# Designing a minibinder against MobB

The surface our binder covers is built from two exposed strand edges, a neighbouring helix and the loops around them. It belongs to MobB, a molybdopterin-guanine dinucleotide biosynthesis protein from Halobacteria, and our sequence may be just one domain of it. Nothing here is measured: the complexes are predicted structures, and every effect on binding is computed from them.

Here is the target: MKVIGVAGPSDSGKTTSVAALAGRLRERGTVATVKHLTHEPDVDTEGKDTARHRAGGAAHTVGLTDEGTWFATGEGRTLADVLGEFSRTYDYAIVEGFSGSDLPKVVLGDRAVEPPIVARAANASDLDVEEVLRAVETLPKYEP

And here is the 74-residue starting binder: MYSFLLEGREFEIDVDSVDDPAFFDAVADALARNGLRSNFAAAAPLGPDEAVVHLITESGRWYEFNIRRRRPRR

A model of the two together, with the target as the first chain:
């Protein structure tokens, strides 16, 4: 599975870029998406840890309806755990946010983020999607 | 319209597809109205009208569920 991040401030068009990349990658294979949903202010402040590593045997609960809806629940799942599960089934994953991660990423705007950086653009409309697609195919397979 | 089950409750969100830019925010908002604060979420297709969703709350509890397209009949 090839994994690519999209980082930038909330008004930089991250979600628009993810949607565009997802549409293009679905022409080539199956695509999973991830979004960081914690509050990230436009101005970096002494943050709060959204990257919390927990390993643990939490209790699992399973529900199923007559119409085939189901759920499970537990404790201690991380981004790496979710990507590790997806890597068994899907060809691509696009990760919106997690600017502090070591994932290869597209950066929108001028915010400093952790390398590696595959491409940078001022916003979604300035992003060279074809260049990003070519770069994604050169990435090493995601290893959990 | 998509629906999912979580802890004996059925939820509905008004999006046209799981690829809608509003999809994750709609899921997070539905859960927030029921007291669950989302840290991150992930989705992947299971079929044309179905996806698996992974949701990790701010407290570190995870949920994994399918979400299915429902067409209102009326």
């Amino acid at each position: 599975m090839k994994v690519i991040g999209v980082a930038g401030p909330s008004d930089s068009g991250k979600t628009t870029s993810v949607a565009a990349l997802a549409g293009r990658l679905r022409e080539r294979g199956t695509v999973a998406t991830v979004k960081h949903l914690t509050h990230e202010p436009d101005v970096d402040t002494e943050g709060k840890d959204t990257a919390r590593h927990r390993a643990g045997g939490a209790a699992h609960t399973v529900g199923l309806t007559d119409e085939g809806t189901w759920f499970a629940t537990g404790e201690g799942r991380t981004l790496a755990d979710v990507l590790g599960e997806f890597s068994r089934t899907y060809d691509y994953a696009i990760v919106e946010g997690f600017s502090g991660s070591d994932l290869p990423k597209v950066v929108l705007g001028d915010r400093a983020v952790e390398p590696p950086i595959v491409a940078r653009a001022a916003n979604a409309s300035d992003l060279d999607v074809e260049e990003v697609l070519r770069a994604v195919e050169t990435l090493p397979k995601y290893e959990p | 319209m998509y629906s999912f089950l979580l802890e004996g409750r059925e939820f509905e969100i008004d999006v046209d597809s799981v690829d809608d830019p509003a999809f994750f925010d709609a899921v997070a908002d539905a859960l927030a109205r029921n007291g669950l604060r989302s840290n991150f979420a992930a989705a992947a297709p299971l079929g044309p009208d179905e996806a698996v969703v992974h949701l990790i709350t701010e407290s570190g509890r995870w949920y994994e569920f399918n979400i299915r397209r429902r067409r209102p009949r009326r």

The binder's third strand pairs with the target's backbone around Thr33 and Lys35, and its fifth strand pairs along the target's Trp70 to Gly74. Between these edges lie the target's helical residues Val82 and Phe86. Every mutation is in the binder, and each mutant is built on, and compared with, the best design so far, which we call the incumbent.

## 1. F40Y+A41L+F65Y

We begin with F40Y+A41L+F65Y, which is predicted to be severely damaging. No reliable binding arrangement emerges. In the incumbent, binder Phe40 nestles among the target's Val34, His36, Thr78, Leu79, Val82 and Phe98. Binder Ala41 pairs its backbone with target Lys35, and binder Phe65 rests on target Phe71. A hydroxyl could be costly in the largely nonpolar site around position 40, but with three mutations at once we cannot assign the blame.

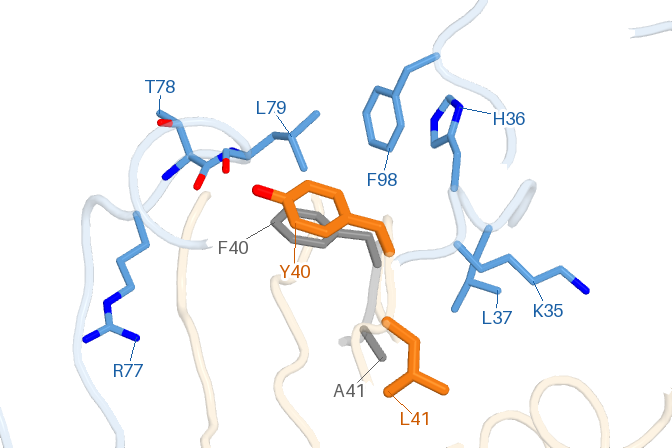
F40Y and A41L near the target's Lys35, His36, Leu79 and Phe98, with old side chains in gray, new ones in orange and target residues in blue. These views use one predicted model apiece and draw its polar contacts as dashes; only those that persist from model to model count as bonds in the text.

## 2. D19E+A42V+A44V

Heavy damage is predicted for D19E+A42V+A44V, and the binder's placement becomes uncertain. Its Asp19 normally forms a salt bridge with target Arg26. Its two alanines face the target, Ala42 against Val34 and Phe86, and Ala44 against Ala32, Phe86 and Tyr90. Glutamate keeps the charge, so we might suspect that the branched valines crowd the interface, although neither is tested alone.

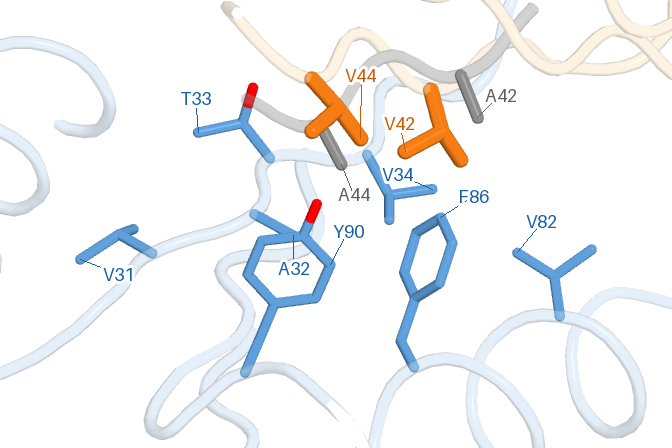
A42V and A44V beside the target's Ala32, Val34, Phe86 and Tyr90.

## 3. A44E

A44E is predicted to be strongly damaging. The glutamate still touches the target's Phe86 and Tyr90, and even hydrogen-bonds to Tyr90, but the contact with target Ala32 goes. Binder Pro45 also loses its packing and backbone hydrogen bond to that tyrosine, and binder His54 loses its hydrogen bond to target Arg77. A long, charged side chain seems to disturb a snug site, and one new hydrogen bond does not make up for it.

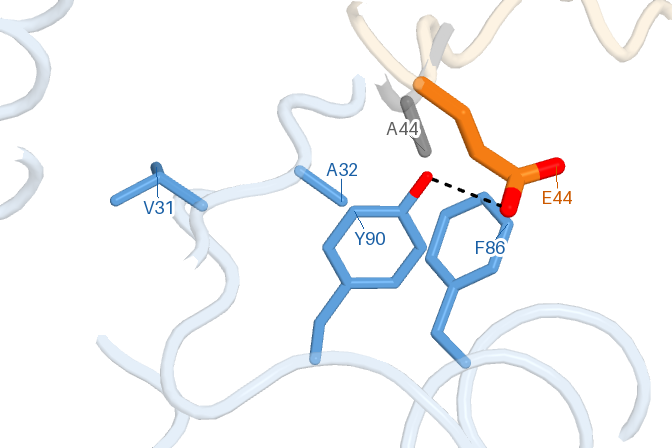
A44E with the target's Ala32, Phe86 and Tyr90.

## 4. I56V

I56V is predicted to be tolerated, with essentially no change. Valine lies against target Arg77 just as isoleucine does, so the extra carbon appears dispensable. Elsewhere, binder Asn39 adds a hydrogen bond to target Thr38 without apparent benefit. We keep the incumbent.

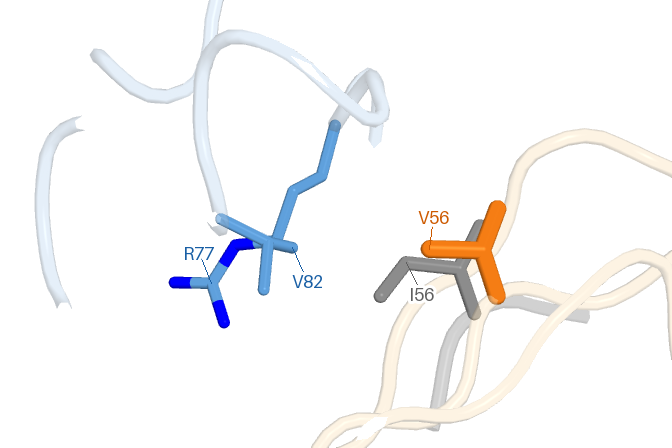
I56V next to the target's Arg77 and Val82.

## 5. I56V+N66V

The pair I56V+N66V is predicted to be damaging. Position 56 keeps its contact with target Arg77, and I56V alone is neutral, so attention falls on N66V. Binder Asn66 uses its amide to hydrogen-bond to the target's backbone at Gly68 and Trp70. Valine retains the strand pairing and packing with Trp70, but it cannot make those side-chain bonds and no longer touches target Thr69. The binder's Glu7 and Pro45 lose packing too. The missing amide is the likely cause.

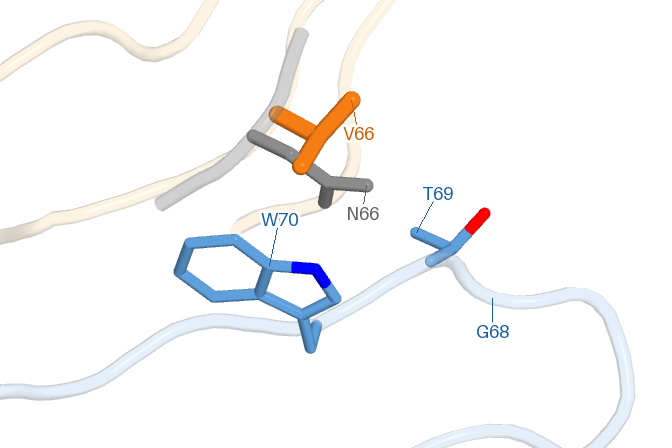
N66V alongside the target's Gly68, Thr69 and Trp70.

## 6. W62L

With W62L, the predicted effect is severely damaging, and no convincing complex forms. Binder Trp62 spreads over the target's His60, Arg77 and the stretch from Ala72 to Glu75, with hydrogen bonds to Thr73, Gly74 and Glu75. Leucine is hydrophobic too, but it has neither the broad ring nor the indole NH. Since this mutation stands alone, we can reasonably infer that the tryptophan is an anchor.

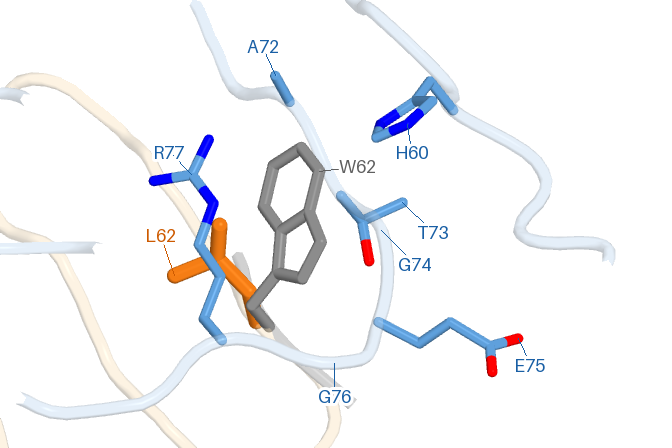
W62L amid the target's His60 and Ala72 through Arg77.

## 7. F24I+P45L+Y63W

F24I+P45L+Y63W is predicted to be highly damaging, leaving the binder without a dependable position on the target. In the incumbent, binder Phe24 leans on the target's Thr33 and Lys35, binder Pro45 on target Tyr90, and binder Tyr63 on target Thr73. We are changing three separate contacts together, and without a trustworthy structure we cannot tell which one matters.

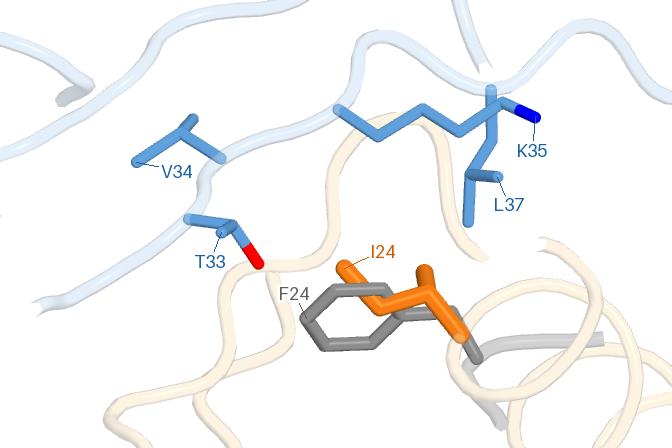
F24I near the target's Thr33, Val34, Lys35 and Leu37.

## 8. H54W+R61T+R68Y

For H54W+R61T+R68Y, the prediction is very damaging. Binder His54 hydrogen-bonds to target Arg77 and touches the target's Val82 and Phe86, whereas tryptophan keeps only Phe86. At position 61, threonine gives up arginine's salt bridge with target Glu75 and its bond to target Thr73, leaving a hydrogen bond to Glu75. At 68, tyrosine trades a hydrogen bond to the backbone of target Glu67 for packing on target Thr69. Polar contacts thin out at all three sites, and any of them could contribute.

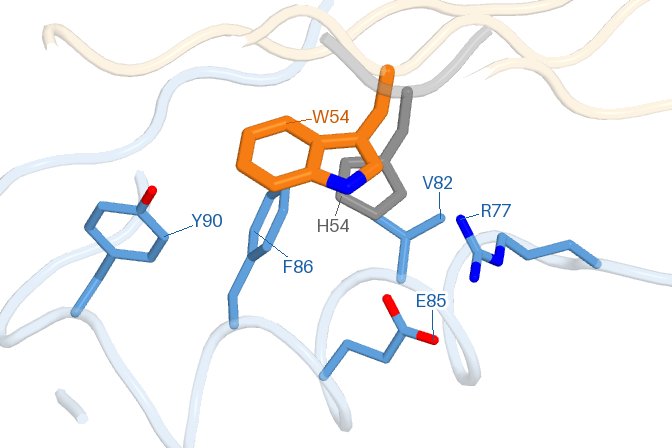
H54W with the target's Arg77, Val82 and Phe86.

## 9. D19E+R37S+H54N

D19E+R37S+H54N is predicted to be badly damaging. Binder Glu19 preserves the salt bridge with target Arg26. Binder Ser37, where arginine has no stable contact, gains interactions with the target's Glu40, Pro41 and Asp42. Binder Asn54 holds on to the target's Arg77 and Val82 but leaves Phe86, and binder Glu64 loses its salt bridge with Arg77. Those central losses may outweigh the gains at the edge, though no mutation is isolated.

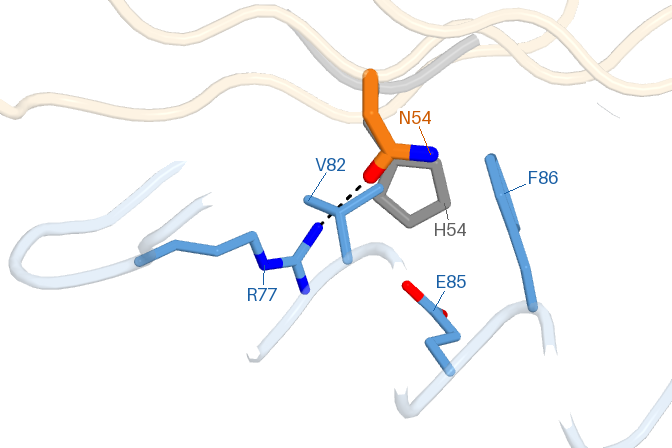
H54N beside the target's Arg77, Val82 and Phe86.

## 10. A42G+P45K

The modelling finds A42G+P45K severely damaging, with no credible docked structure. Glycine removes the methyl group that meets the target's Val34 and Phe86, and makes the strand more flexible. Lysine replaces the rigid ring lying on target Tyr90 with a mobile, charged chain. Either could loosen the binder's third strand.

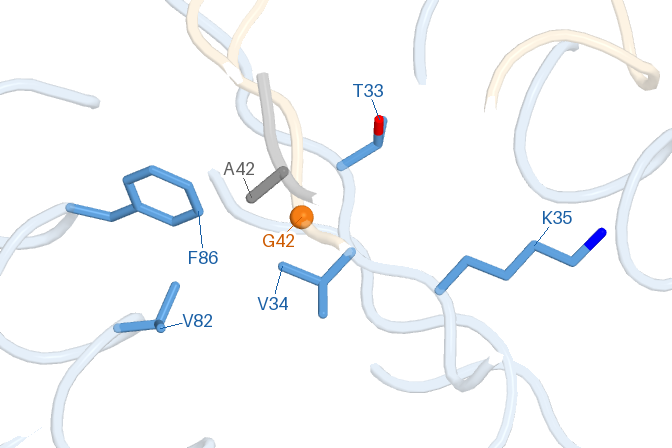
A42G with the target's Thr33, Val34 and Phe86.

## 11. L6V

L6V is predicted to be advantageous. Leucine sits against target Phe71, while the shorter valine only grazes it. Binder Glu7 also leaves Phe71, and binder Arg68 gains packing on target Thr69. These contacts do not really explain the improvement, although valine's preference for strands may help. This mutant becomes the incumbent.

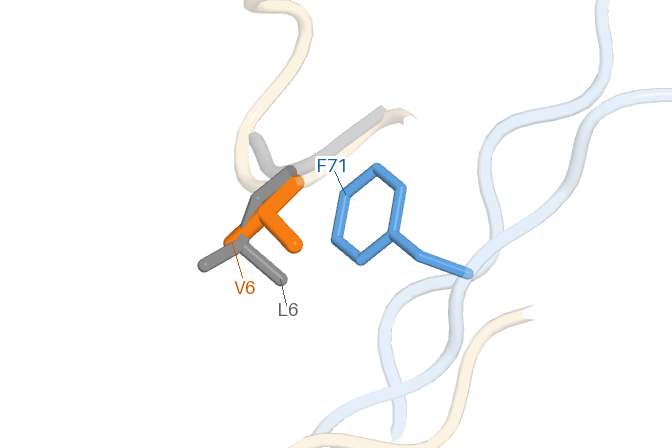
L6V next to the target's Phe71.

## 12. F24L

On that background, F24L is predicted to be damaging. Leucine hardly reaches the target's Thr33 and Lys35, which phenylalanine covers. Binder Leu5 and Ser38 also lose contacts, while binder Asp19, Pro21 and Asp25 gain some. The weaker packing at position 24 is a plausible explanation, and we keep the L6V design.

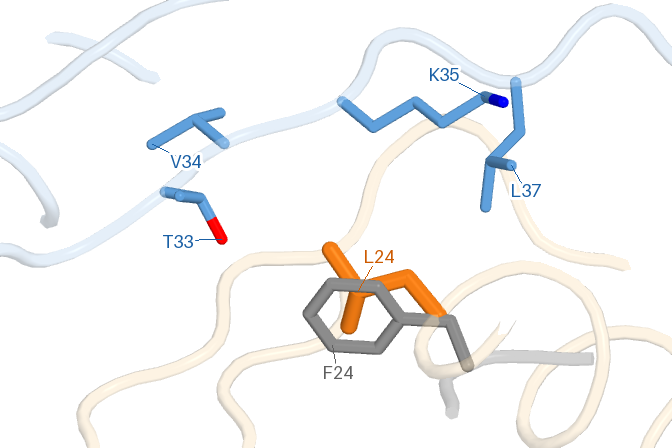
F24L facing the target's Thr33 and Lys35.

## 13. F24I+S38A+A41I

The prediction for F24I+S38A+A41I is advantageous. Binder Ile24 touches the target's Thr33 and Lys35 and adds Val34. Binder Ala38 largely lets go of target Leu37, but binder Ile41 now packs against it while keeping the backbone pairing with Lys35. Elsewhere, binder Asp19 and Pro21 gain packing, and binder Leu5 and Ile56 lose some.

Isoleucine and leucine are the same size, so shape may matter at position 24. Still, no mutation earns the credit alone, and F24I also appears in the heavily damaged seventh mutant, with different partners. All three mutations enter the incumbent.

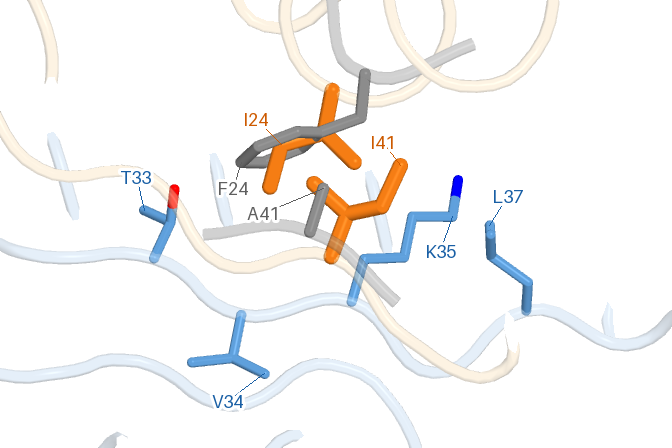
F24I and A41I along the target's Thr33, Val34, Lys35 and Leu37.

## 14. V52L

V52L is predicted to be tolerated, neither helping nor hurting appreciably. In the incumbent, binder Val52 only brushes the target's Trp70, Phe86 and Tyr90. The longer leucine makes firmer contact with Trp70, but that alone seems insufficient, so the incumbent stays.

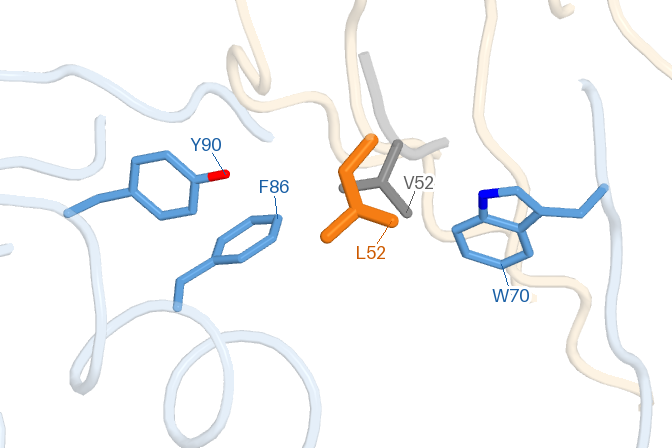
V52L near the target's Trp70, Phe86 and Tyr90.

## 15. F23L+V52L

Together, F23L+V52L are predicted to be advantageous. Binder Leu52 again meets target Trp70, and binder Leu5 regains its contact with target Thr65. Position 23, in the binder's helix, has no lasting target contact as either residue. Since V52L alone is neutral, the gain seems to need F23L, by itself or in combination. It may adjust the binder's internal packing, but the contacts do not settle that. We carry both mutations forward.

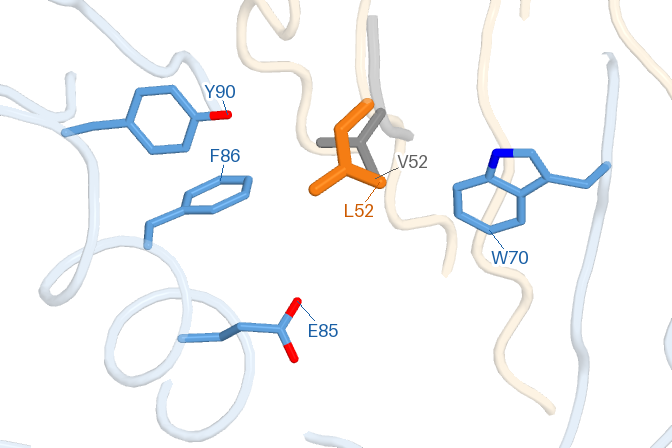
V52L with the target's Trp70, Glu85, Phe86 and Tyr90.

## 16. A42N

A42N is predicted to be severely damaging, and the binder finds no well-defined placement. The alanine's methyl fits against the target's Val34 and Phe86, whereas asparagine brings a larger, polar group to that nonpolar spot. The mutants containing valine or glycine here fare similarly, albeit with other mutations present. All three are consistent with a site closely fitted to alanine, which we retain.

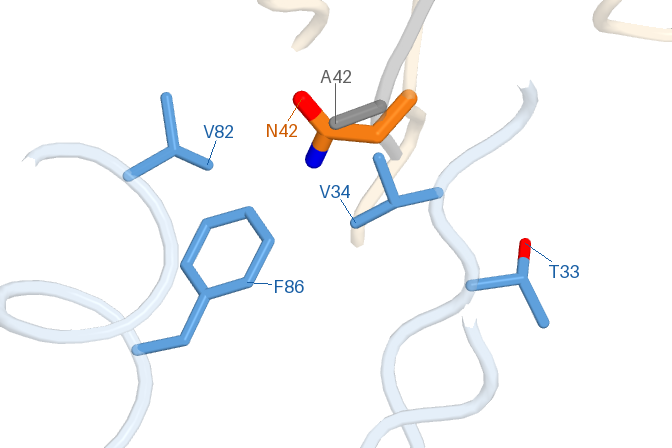
A42N among the target's Thr33, Val34, Val82 and Phe86.

## What the predictions favor

The best design overall is the fifteenth mutant, carrying L6V+F23L+F24I+S38A+A41I+V52L. Its interface is modelled with confidence, and it is predicted to bind far better than the starting design.

Here is its sequence: MYSFLVEGREFEIDVDSVDDPALIDAVADALARNGLRANFIAAAPLGPDEALVHLITESGRWYEFNIRRRRPRR

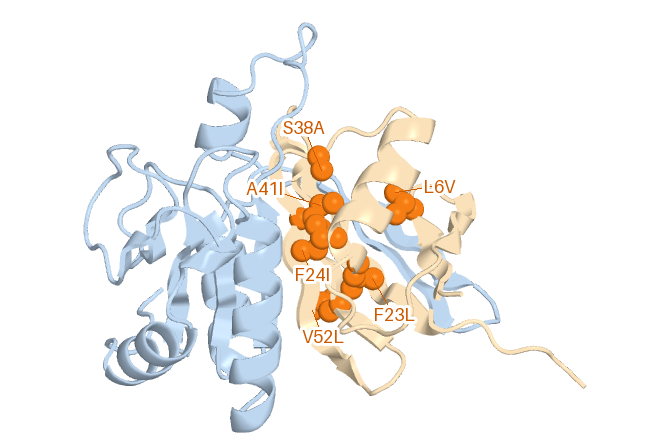
The final complex, with the target in pale blue, the binder in pale orange and side chains that differ from the start as orange spheres.

The predictions favor a binder that pairs with both of the target's strand edges. On the binder's third strand, they favor small, nonpolar alanines at 42 and 44 against the target's Val34, Phe86 and Tyr90. On its fifth strand, they favor the broad ring of Trp62 and the hydrogen-bonding amide of Asn66. Binder Phe40, Pro45, His54 and Arg61 also look worth keeping, though each is changed only in combination.

The predicted gains come around this core, from valine at binder position 6, isoleucines at 24 and 41 together with alanine at 38, and leucines at 23 and 52 as a pair. The things to avoid are larger polar or charged side chains at 42 and 44, leucine at 24 or 62, and a nonpolar replacement such as valine at 66.